A tryptophan sits in a loop at the very end of the target, an AlpA family phage regulatory protein from Acetobacter. With a nearby proline and methionine it offers a greasy surface, next to a helix rich in aspartates. The binder is a nanobody of 125 residues, numbered sequentially along its chain rather than by an antibody scheme. All structures and binding outcomes here are predictions, with no affinity measurement behind them.

Target: MSKADGQTGKQRPTMPDWPRIMRREKAAQYLDISPSLLDREVASGRLPKPVQLTPTVRGWVRDDLDAMIDDLKNPMDPASDWI

Starting nanobody: QVQLVESGGGVVQTGDSLMLSCTVSGHTFYIILMGWFRQTPRKQREFVAAIRALDGSTIYGNSVKGRFTVSRDNAKNMVYLRMNSLKPEDTAVYFCAVLASERTPGGPREKLTYWGQGTQVTVSS

In silico complex, binder last:
């Protein structure tokens, strides 16, 4: 919840860095999906599970989400390439 | 630390079915594949079957297509191999395997394979 910068004339504000750990709403934003879809895809095993940071706080590791996207783009063939 | 524990191996007759199970625990990284390999004493490990974590799609080695089925239970972190129409050629030690993607702080992201200890399957004529 921060305002965009107040500079006139810019086409787009500076992009913030995404945090390395993202809670549900920010993780869904990062993937450009709804939080409900995020929940379903995690439950089905298609998206990485969140990690437990404290007894009461869970979040998604950005590197895990990025690795998933990279593997989607270039899937390895386990029959020939796994080992 | 990751632990893979297989169960379900044994001695069966030609034509029988058998189901192997593998519990995967202790991971803190992204899993790409869960699956099964097998090995006889004089050969390299042979790919048997895998399931992709992302979309649940399954991949089979040519020698087992149509006879074996890989599946998983995400809630229990388990992967299964149901083996139907077993033949003496299926005799081997079967290993559960996980392909994971890990990044150490300051280092490159690497793909690593974790292995179970293996379970013997013996198919008698």
């Amino acid at each position: 919840m921060s305002k965009a910068d107040g500079q006139t004339g810019k086409q787009r504000p500076t992009m913030p860095d995404w945090p390395r750990i993202m809670r549900r709403e920010k993780a869904a934003q990062y993937l450009d999906i709804s939080p409900s879809l995020l929940d379903r895809e995690v439950a089905s095993g298609r998206l990485p599970k969140p990690v437990q940071l404290t007894p009461t706080v869970r979040g998604w590791v950005r590197d895990d989400l990025d690795a998933m996207i990279d593997d989607l783009k270039n899937p390895m063939d386990p029959a020939s390439d796994w080992i | 630390q990751v632990q893979l524990v297989e169960s379900g191996g044994g001695v069966v007759q030609t034509g029988d079915s058998l189901m192997l199970s593998c519990t995967v625990s202790g991971h803190t990284f992204y899993i790409i594949l869960m699956g099964w390999f097998r090995q006889t004493p004089r050969k390299q490990r042979e790919f048997v079957a895998a399931i992709r974590a992302l979309d649940g799609s399954t991949i089979y080695g040519n020698s087992v297509k149509g006879r074996f089925t890989v599946s998983r239970d995400n809630a229990k972190n388990m992967v299964y191999l149901r083996m139907n129409s077993l033949k003496p050629e299926d005799t081997a030690v079967y290993f559960c395997a996980v392909l994971a993607s890990e990044r150490t702080p300051g280092g490159p992201r690497e793909k690593l394979t974790y292995w179970g200890q293996g379970t013997q399957v013996t198919v008698s004529s």

At the start, the nanobody's L33, F37, F47, A50, A97 and L99 gather around the target's W82. Its Y30 lies against the helix, and R103, R109 and K111 face the aspartates. Each round mutates the running best, at first this starting design. Mutations are always in the nanobody, and the residues they touch are the target's.

Round 1 makes A53F in CDR2, where alanine grazes G45 and R46, and L99G in CDR3, where leucine packs on M76 and W82. What comes of adding bulk in one loop and removing it in another? Predicted affinity decreases. F53 finds no steady partner and G99 hardly reaches M76 or W82. New salt bridges elsewhere apparently cannot make up for the lost hydrophobic packing.

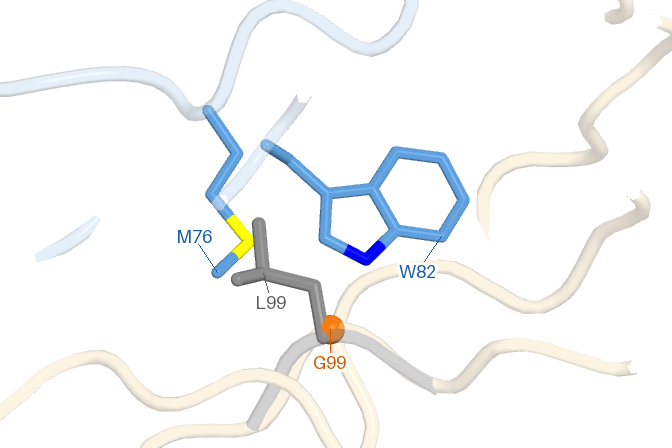
L99G beside M76 and W82, with the old side chain gray, the new one orange and target residues blue. The close-ups each come from a single predicted structure, whose polar contacts are dashed; the discussion ignores those that don't recur across predictions.

Round 2 pairs Y30S in CDR1 with L54I. The tyrosine rests on P48, A67 and M68, and the leucine on R46, M68 and L72. How does this side of the interface respond? The predicted effect is negative, and no reliable binding pose emerges. Losing the large ring is a plausible cause, though isoleucine's different branching could contribute.

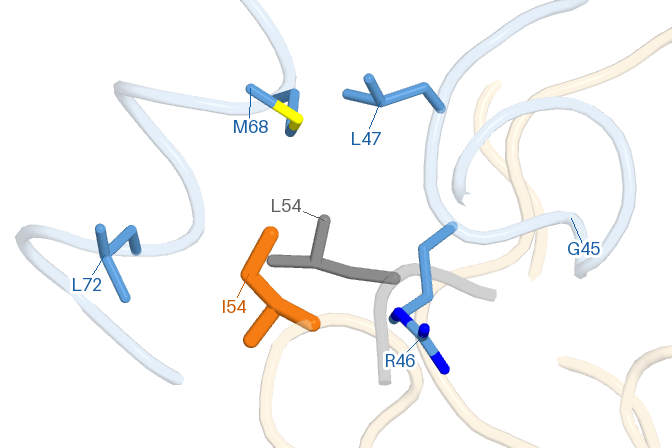
L54I near G45, R46, L47, M68 and L72.

What about L99K with T113V, which in round 3 change the leucine on M76 and W82 and a threonine that hydrogen-bonds to W82? Predicted binding is reduced, with no trustworthy placement of the nanobody. Lysine brings charge to a greasy patch and valine lacks threonine's hydroxyl, so either could be responsible.

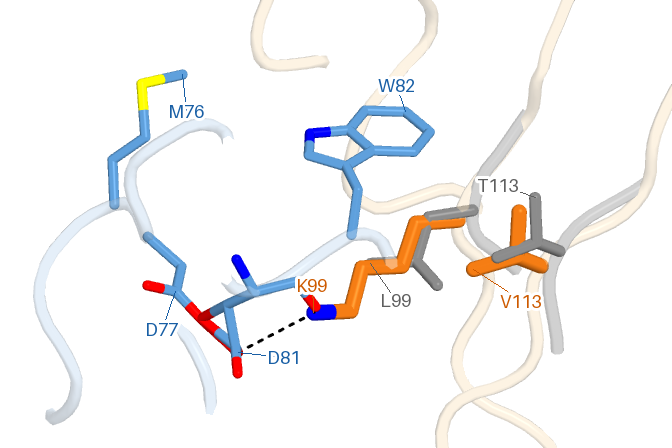
L99K and T113V near M76, D77, D81 and W82.

Round 4 combines Y30L, A50S, R52K and L54S. Y30 and L54 share M68, A50 packs on P78 and W82, and R52 hydrogen-bonds to the backbone of M76. Are these substitutes close enough? The modelled interface deteriorates sharply, and the pose becomes uncertain. Several contacts are disturbed at once, so no single mutation can be blamed.

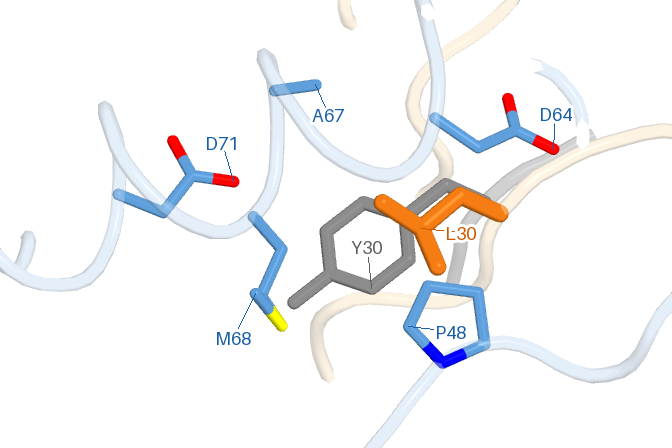
Y30L, overlaid on the earlier pose, near P48, A67 and M68.

Round 5 reworks CDR3 with A97K, L99F, R103G and K111R. A97 and L99 touch W82, while R103 forms a salt bridge with D63 and K111 with D71. Where does that leave the design? Predicted affinity falls, and no convincing complex forms. Larger side chains may crowd W82, and glycine cannot pair with an aspartate.

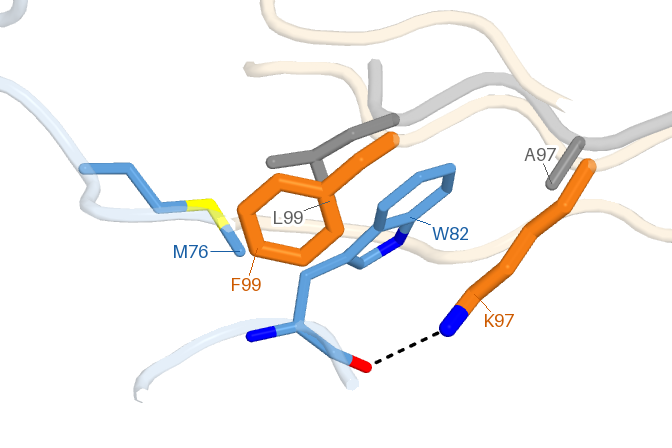
L99F and A97K beside M76 and W82.

In round 6, R52S and R103N replace two arginines. One bonds to the M76 backbone, and the other pairs with D63 but also lies near the like-charged R20. Will short, neutral side chains serve? The predicted effect is negative, with the pose unresolved. Serine and asparagine can hydrogen-bond, but probably miss arginine's reach or charge.

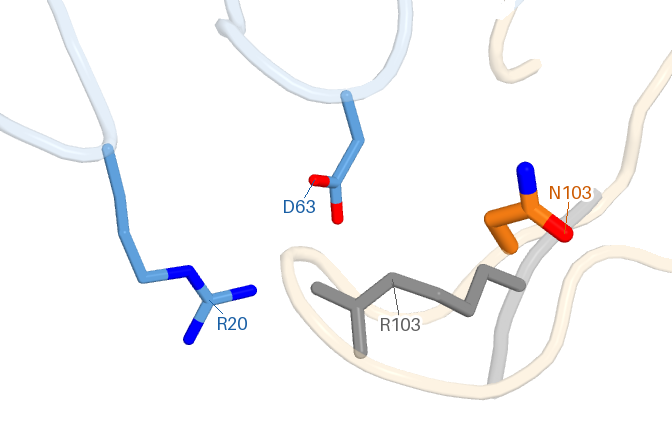
R103N, overlaid on the earlier pose, near R20 and D63.

Round 7 brings L33P, G35F, R103M and R109Y. L33 packs on P78 and W82, G35 skims W82, and both arginines contact D63, with R109 also on A67. How does a less charged surface fare? Predicted binding is greatly reduced, and no dependable pose remains. Proline may distort the backbone and phenylalanine may not fit, while the aspartates lose two positive neighbours.

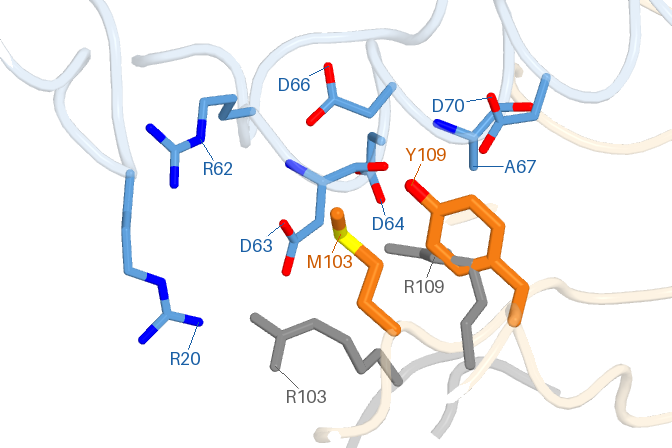
R109Y and R103M, overlaid on the earlier pose, near D63, D66 and A67.

Round 8 tries R52D and L99K, at two residues that contact M76, one through its backbone and one by packing. What do the new charges do? Predicted affinity decreases steeply, leaving the placement in doubt. Aspartate cannot donate a hydrogen bond as arginine does, and it adds negative charge against an acidic site, which may compound the cost of a lysine beside W82.

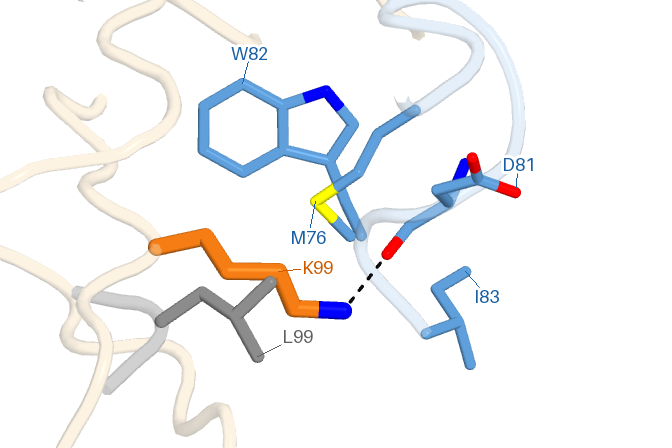
L99K near M76, D81, W82 and I83.

Y30I, I32S, L33N and L99T make up round 9. Y30 and I32 lie on the helix, I32 at D71, and the two leucines flank W82. Does a more polar face suit the target? The modelled interface deteriorates badly and has no settled pose. Stripping away so much hydrophobic surface is the likely reason.

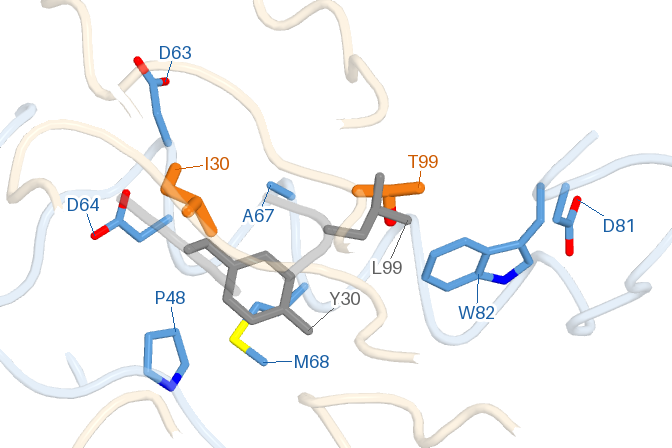
Y30I and L99T with P48, A67, M68 and W82.

Round 10 applies Y30E and R109H to the tyrosine on P48, A67 and M68 and the arginine that bonds to the D63 backbone. How does the helix receive them? Predicted binding is reduced, and the nanobody cannot be placed with confidence. Glutamate is probably unwelcome so near the aspartates, though histidine's share is unknown.

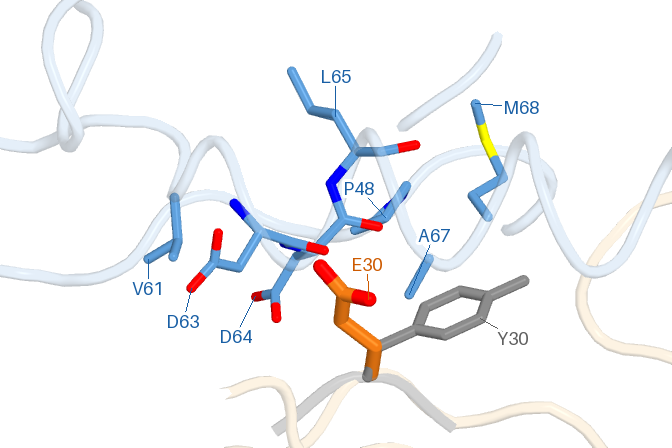
Y30E, overlaid on the earlier pose, near P48, D64, A67 and M68.

What happens in round 11, when Y30L meets L33D, changing the ring on the helix and the leucine on P78 and W82? The predicted effect is strongly negative, again without a credible pose. Burying a carboxylate against proline and tryptophan should be costly, and leucine covers less surface than tyrosine.

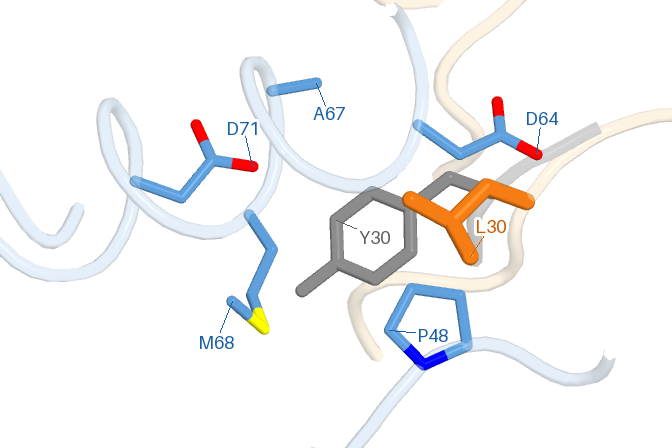
Y30L, overlaid on the earlier pose, near P48, A67, M68 and D71.

Round 12 introduces L33I, A53T, S101K and R109W. L33 packs on P78 and W82, A53 brushes G45 and R46, S101 brushes A67, and R109 contacts D63 and A67. What is the net result? Predicted binding is essentially unchanged, so the starting design stays the running best. I33 keeps the leucine's partners and adds M76, T53 only skims G45, K101 forms a salt bridge with D70, and W109 lies along D63, D66 and A67. Similar hydrophobic bulk seems acceptable at 33, and the new lysine may offset the lost arginine.

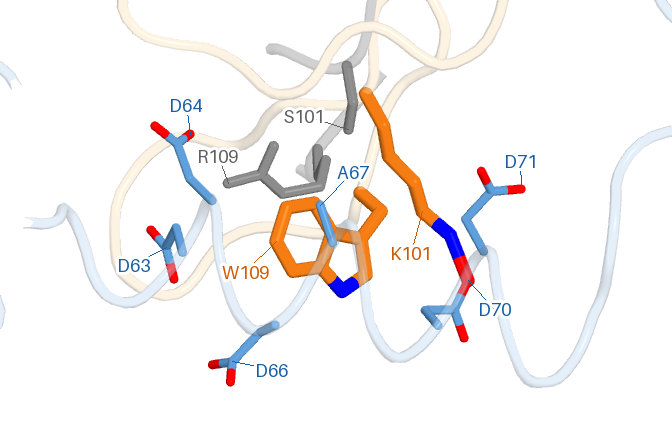
R109W and S101K along D63, D66, A67 and D70.

Round 13 makes I31V, where isoleucine has no steady contact, and L54T, where leucine packs on R46, M68 and L72. What follows from trimming both? Predicted affinity increases, and both mutations enter the running best. V31 still has no lasting partner, and T54 keeps M68 and L72 but leaves R46. Elsewhere R109 gains a salt bridge with D63, and R103 moves to D64. A small resettling of the loops may be what helps, but the contacts do not show which mutation causes it.

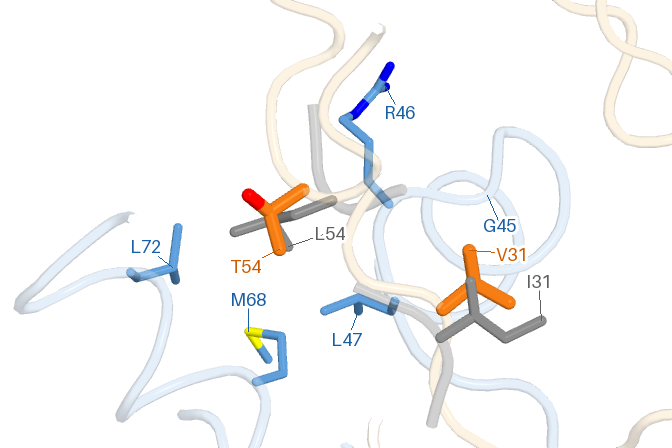
L54T and I31V near R46, M68 and L72.

Round 14 adds I32N, A53G, L99V and R103N. I32 touches D71, A53 grazes G45 and R46, L99 packs on M76 and W82, and R103 now pairs with D64. Can smaller or more polar residues do these jobs? The modelled interface deteriorates. N32, G53 and V99 keep the old partners, with N32 also reaching M76, but N103 trades the salt bridge for a hydrogen bond to D63. The nanobody's F47 also slips off A79 and W82, and both losses may count.

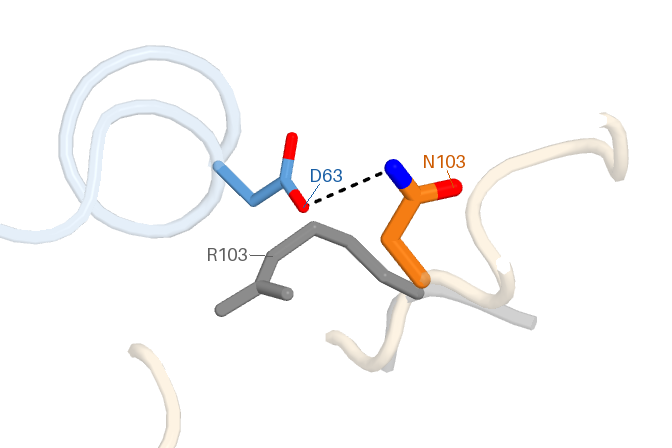
R103N beside D63, with the old binder overlaid on the new pose.

Round 15 tests I59N, A97H, R103K and T113L. I59 packs on P78, A97 and T113 contact W82, and R103 pairs with D64. How does this set compare? Predicted affinity drops heavily, and no firm pose is found. Lysine preserves the charge, so suspicion falls more on the changes around P78 and W82, including the lost threonine hydroxyl.

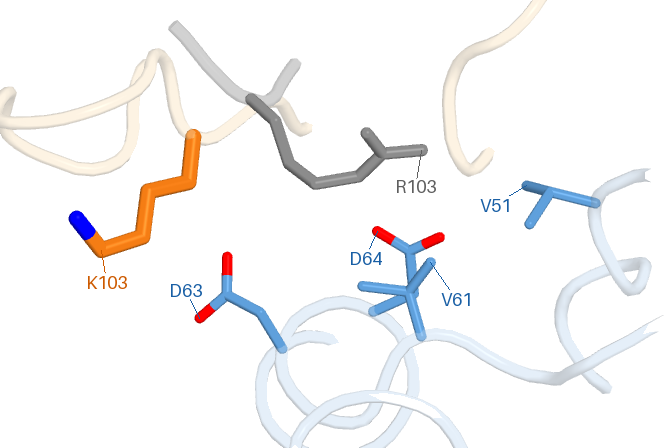
R103K, overlaid on the earlier pose, near V61, D63 and D64.

Round 16 makes F29G in CDR1 and P108L, E110V and L112T in CDR3. None of the old residues touches the target steadily. Do such positions matter? The modelled interface improves greatly, and all four mutations join the running best. L108 packs on P48 and D64, G29 just grazes G45, and V110 and T112 make no steady contact. The unmutated Y30 now reaches L47 and hydrogen-bonds to the backbone of A67 and M68. Glycine may free CDR1 to seat the tyrosine, while leucine adds packing and losing glutamate may ease repulsion, but these contributions cannot be separated.

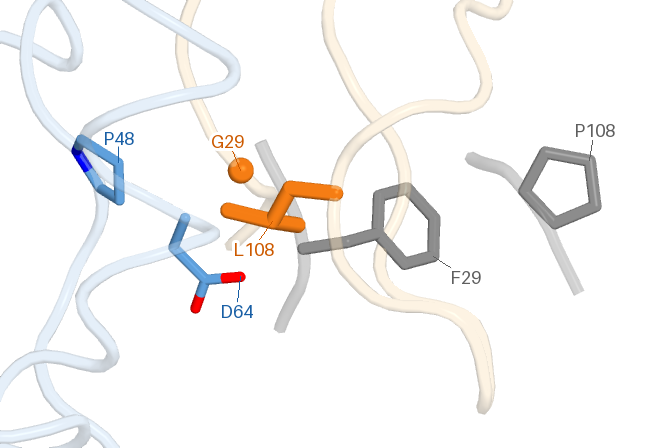
F29G and P108L, with P48 and D64.

Round 17 applies Y30S and I32V. The tyrosine now packs on L47, P48, A67, M68 and D71 and hydrogen-bonds to the helix, while I32 only brushes D71. How does this version take to smaller side chains? Predicted binding is much reduced, and the pose shifts. S30 touches only D64, and the nanobody's V31 loses a backbone hydrogen bond with G45. Since V32 brushes D71 as before, the missing tyrosine is the likelier cause.

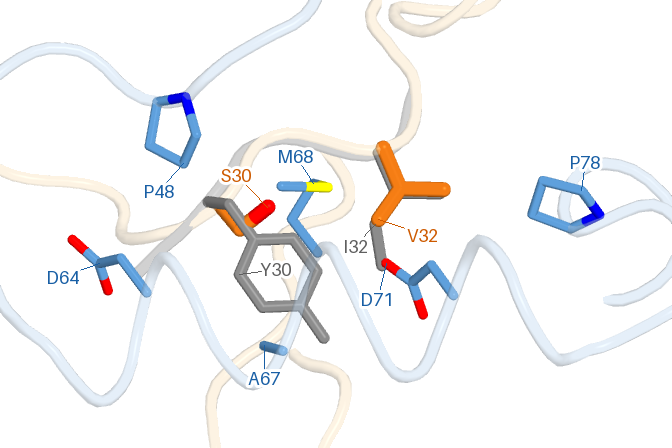
Y30S and I32V near P48, D64, A67, M68 and D71, with the old binder overlaid on the new pose.

Round 18 pairs L99F, at the leucine on M76 and W82, with G107Q, at a glycine that skims D64. What does the extra bulk bring? The predicted effect is negative and large. F99 keeps both partners and Q107 finds none, but the pose moves and Y30 loses L47 and its bonds to the helix backbone. The ring may push the nanobody out of register, or CDR3 may need glycine's flexibility.

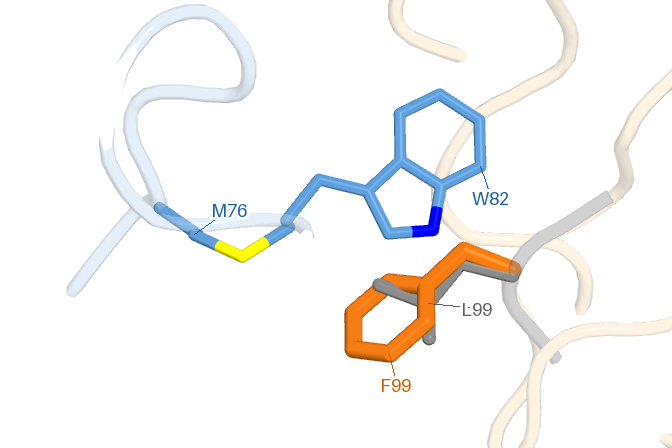
L99F beside M76 and W82, with the old binder overlaid on the new pose.

Round 19 makes L33F, where leucine packs on M76, P78 and W82, and R103T, where arginine pairs with D64. How do a ring and a short polar side chain fit? Predicted affinity decreases markedly. F33 touches the same residues, T103 packs on D63 without a salt bridge, and Y30 again loses L47 and its backbone bonds. Added bulk or lost charge may be enough to unseat the tyrosine.

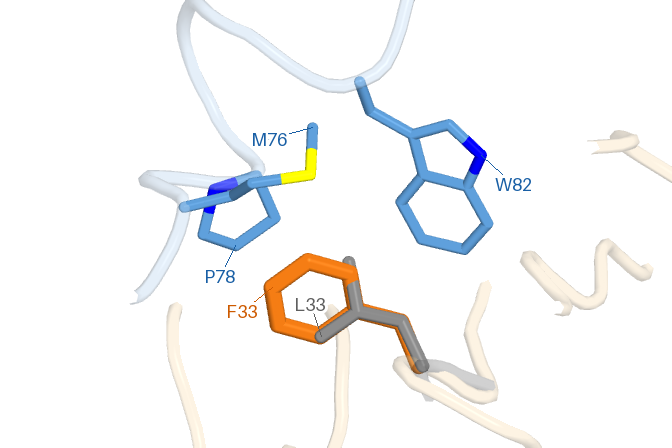
L33F against M76, P78 and W82, with the old binder overlaid on the new pose.

The overall best is the round 16 design, carrying F29G, I31V, L54T, P108L, E110V and L112T. Its interface is modelled with confidence, and its predicted binding is greatly improved over the start.

Final nanobody: QVQLVESGGGVVQTGDSLMLSCTVSGHTGYVILMGWFRQTPRKQREFVAAIRATDGSTIYGNSVKGRFTVSRDNAKNMVYLRMNSLKPEDTAVYFCAVLASERTPGGLRVKTTYWGQGTQVTVSS

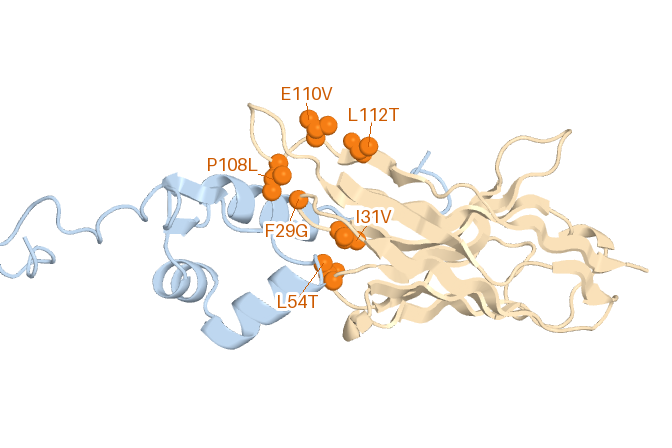
The whole final complex, target pale blue and nanobody pale orange, with side chains that differ from the start as orange spheres.

Because mutations always came in groups, the lessons for single positions are inferences. Around the target's M76, P78, W82 and I83, the predictions favor a close hydrophobic fit: leucine or isoleucine at nanobody position 33, leucine at 99, alanine at 50 and 97, I59, and the framework aromatics F37, F47 and W115. R52 and T113 supply hydrogen bonds at the rim. Designs that put charges or larger rings against W82 all score lower in predicted binding.

At the target's P48, A67 and M68, the predictions favor tyrosine at 30, able both to pack and to hydrogen-bond, with L108 and T54 nearby and glycine at 29. Along D63, D64, D70 and D71, they favor positive side chains at 103, 109 and 111, although tryptophan at 109 is tolerated in one combination that adds a lysine nearby. They argue against new acidic residues at the interface, against replacing Y30, and against added bulk that may pull it from the helix.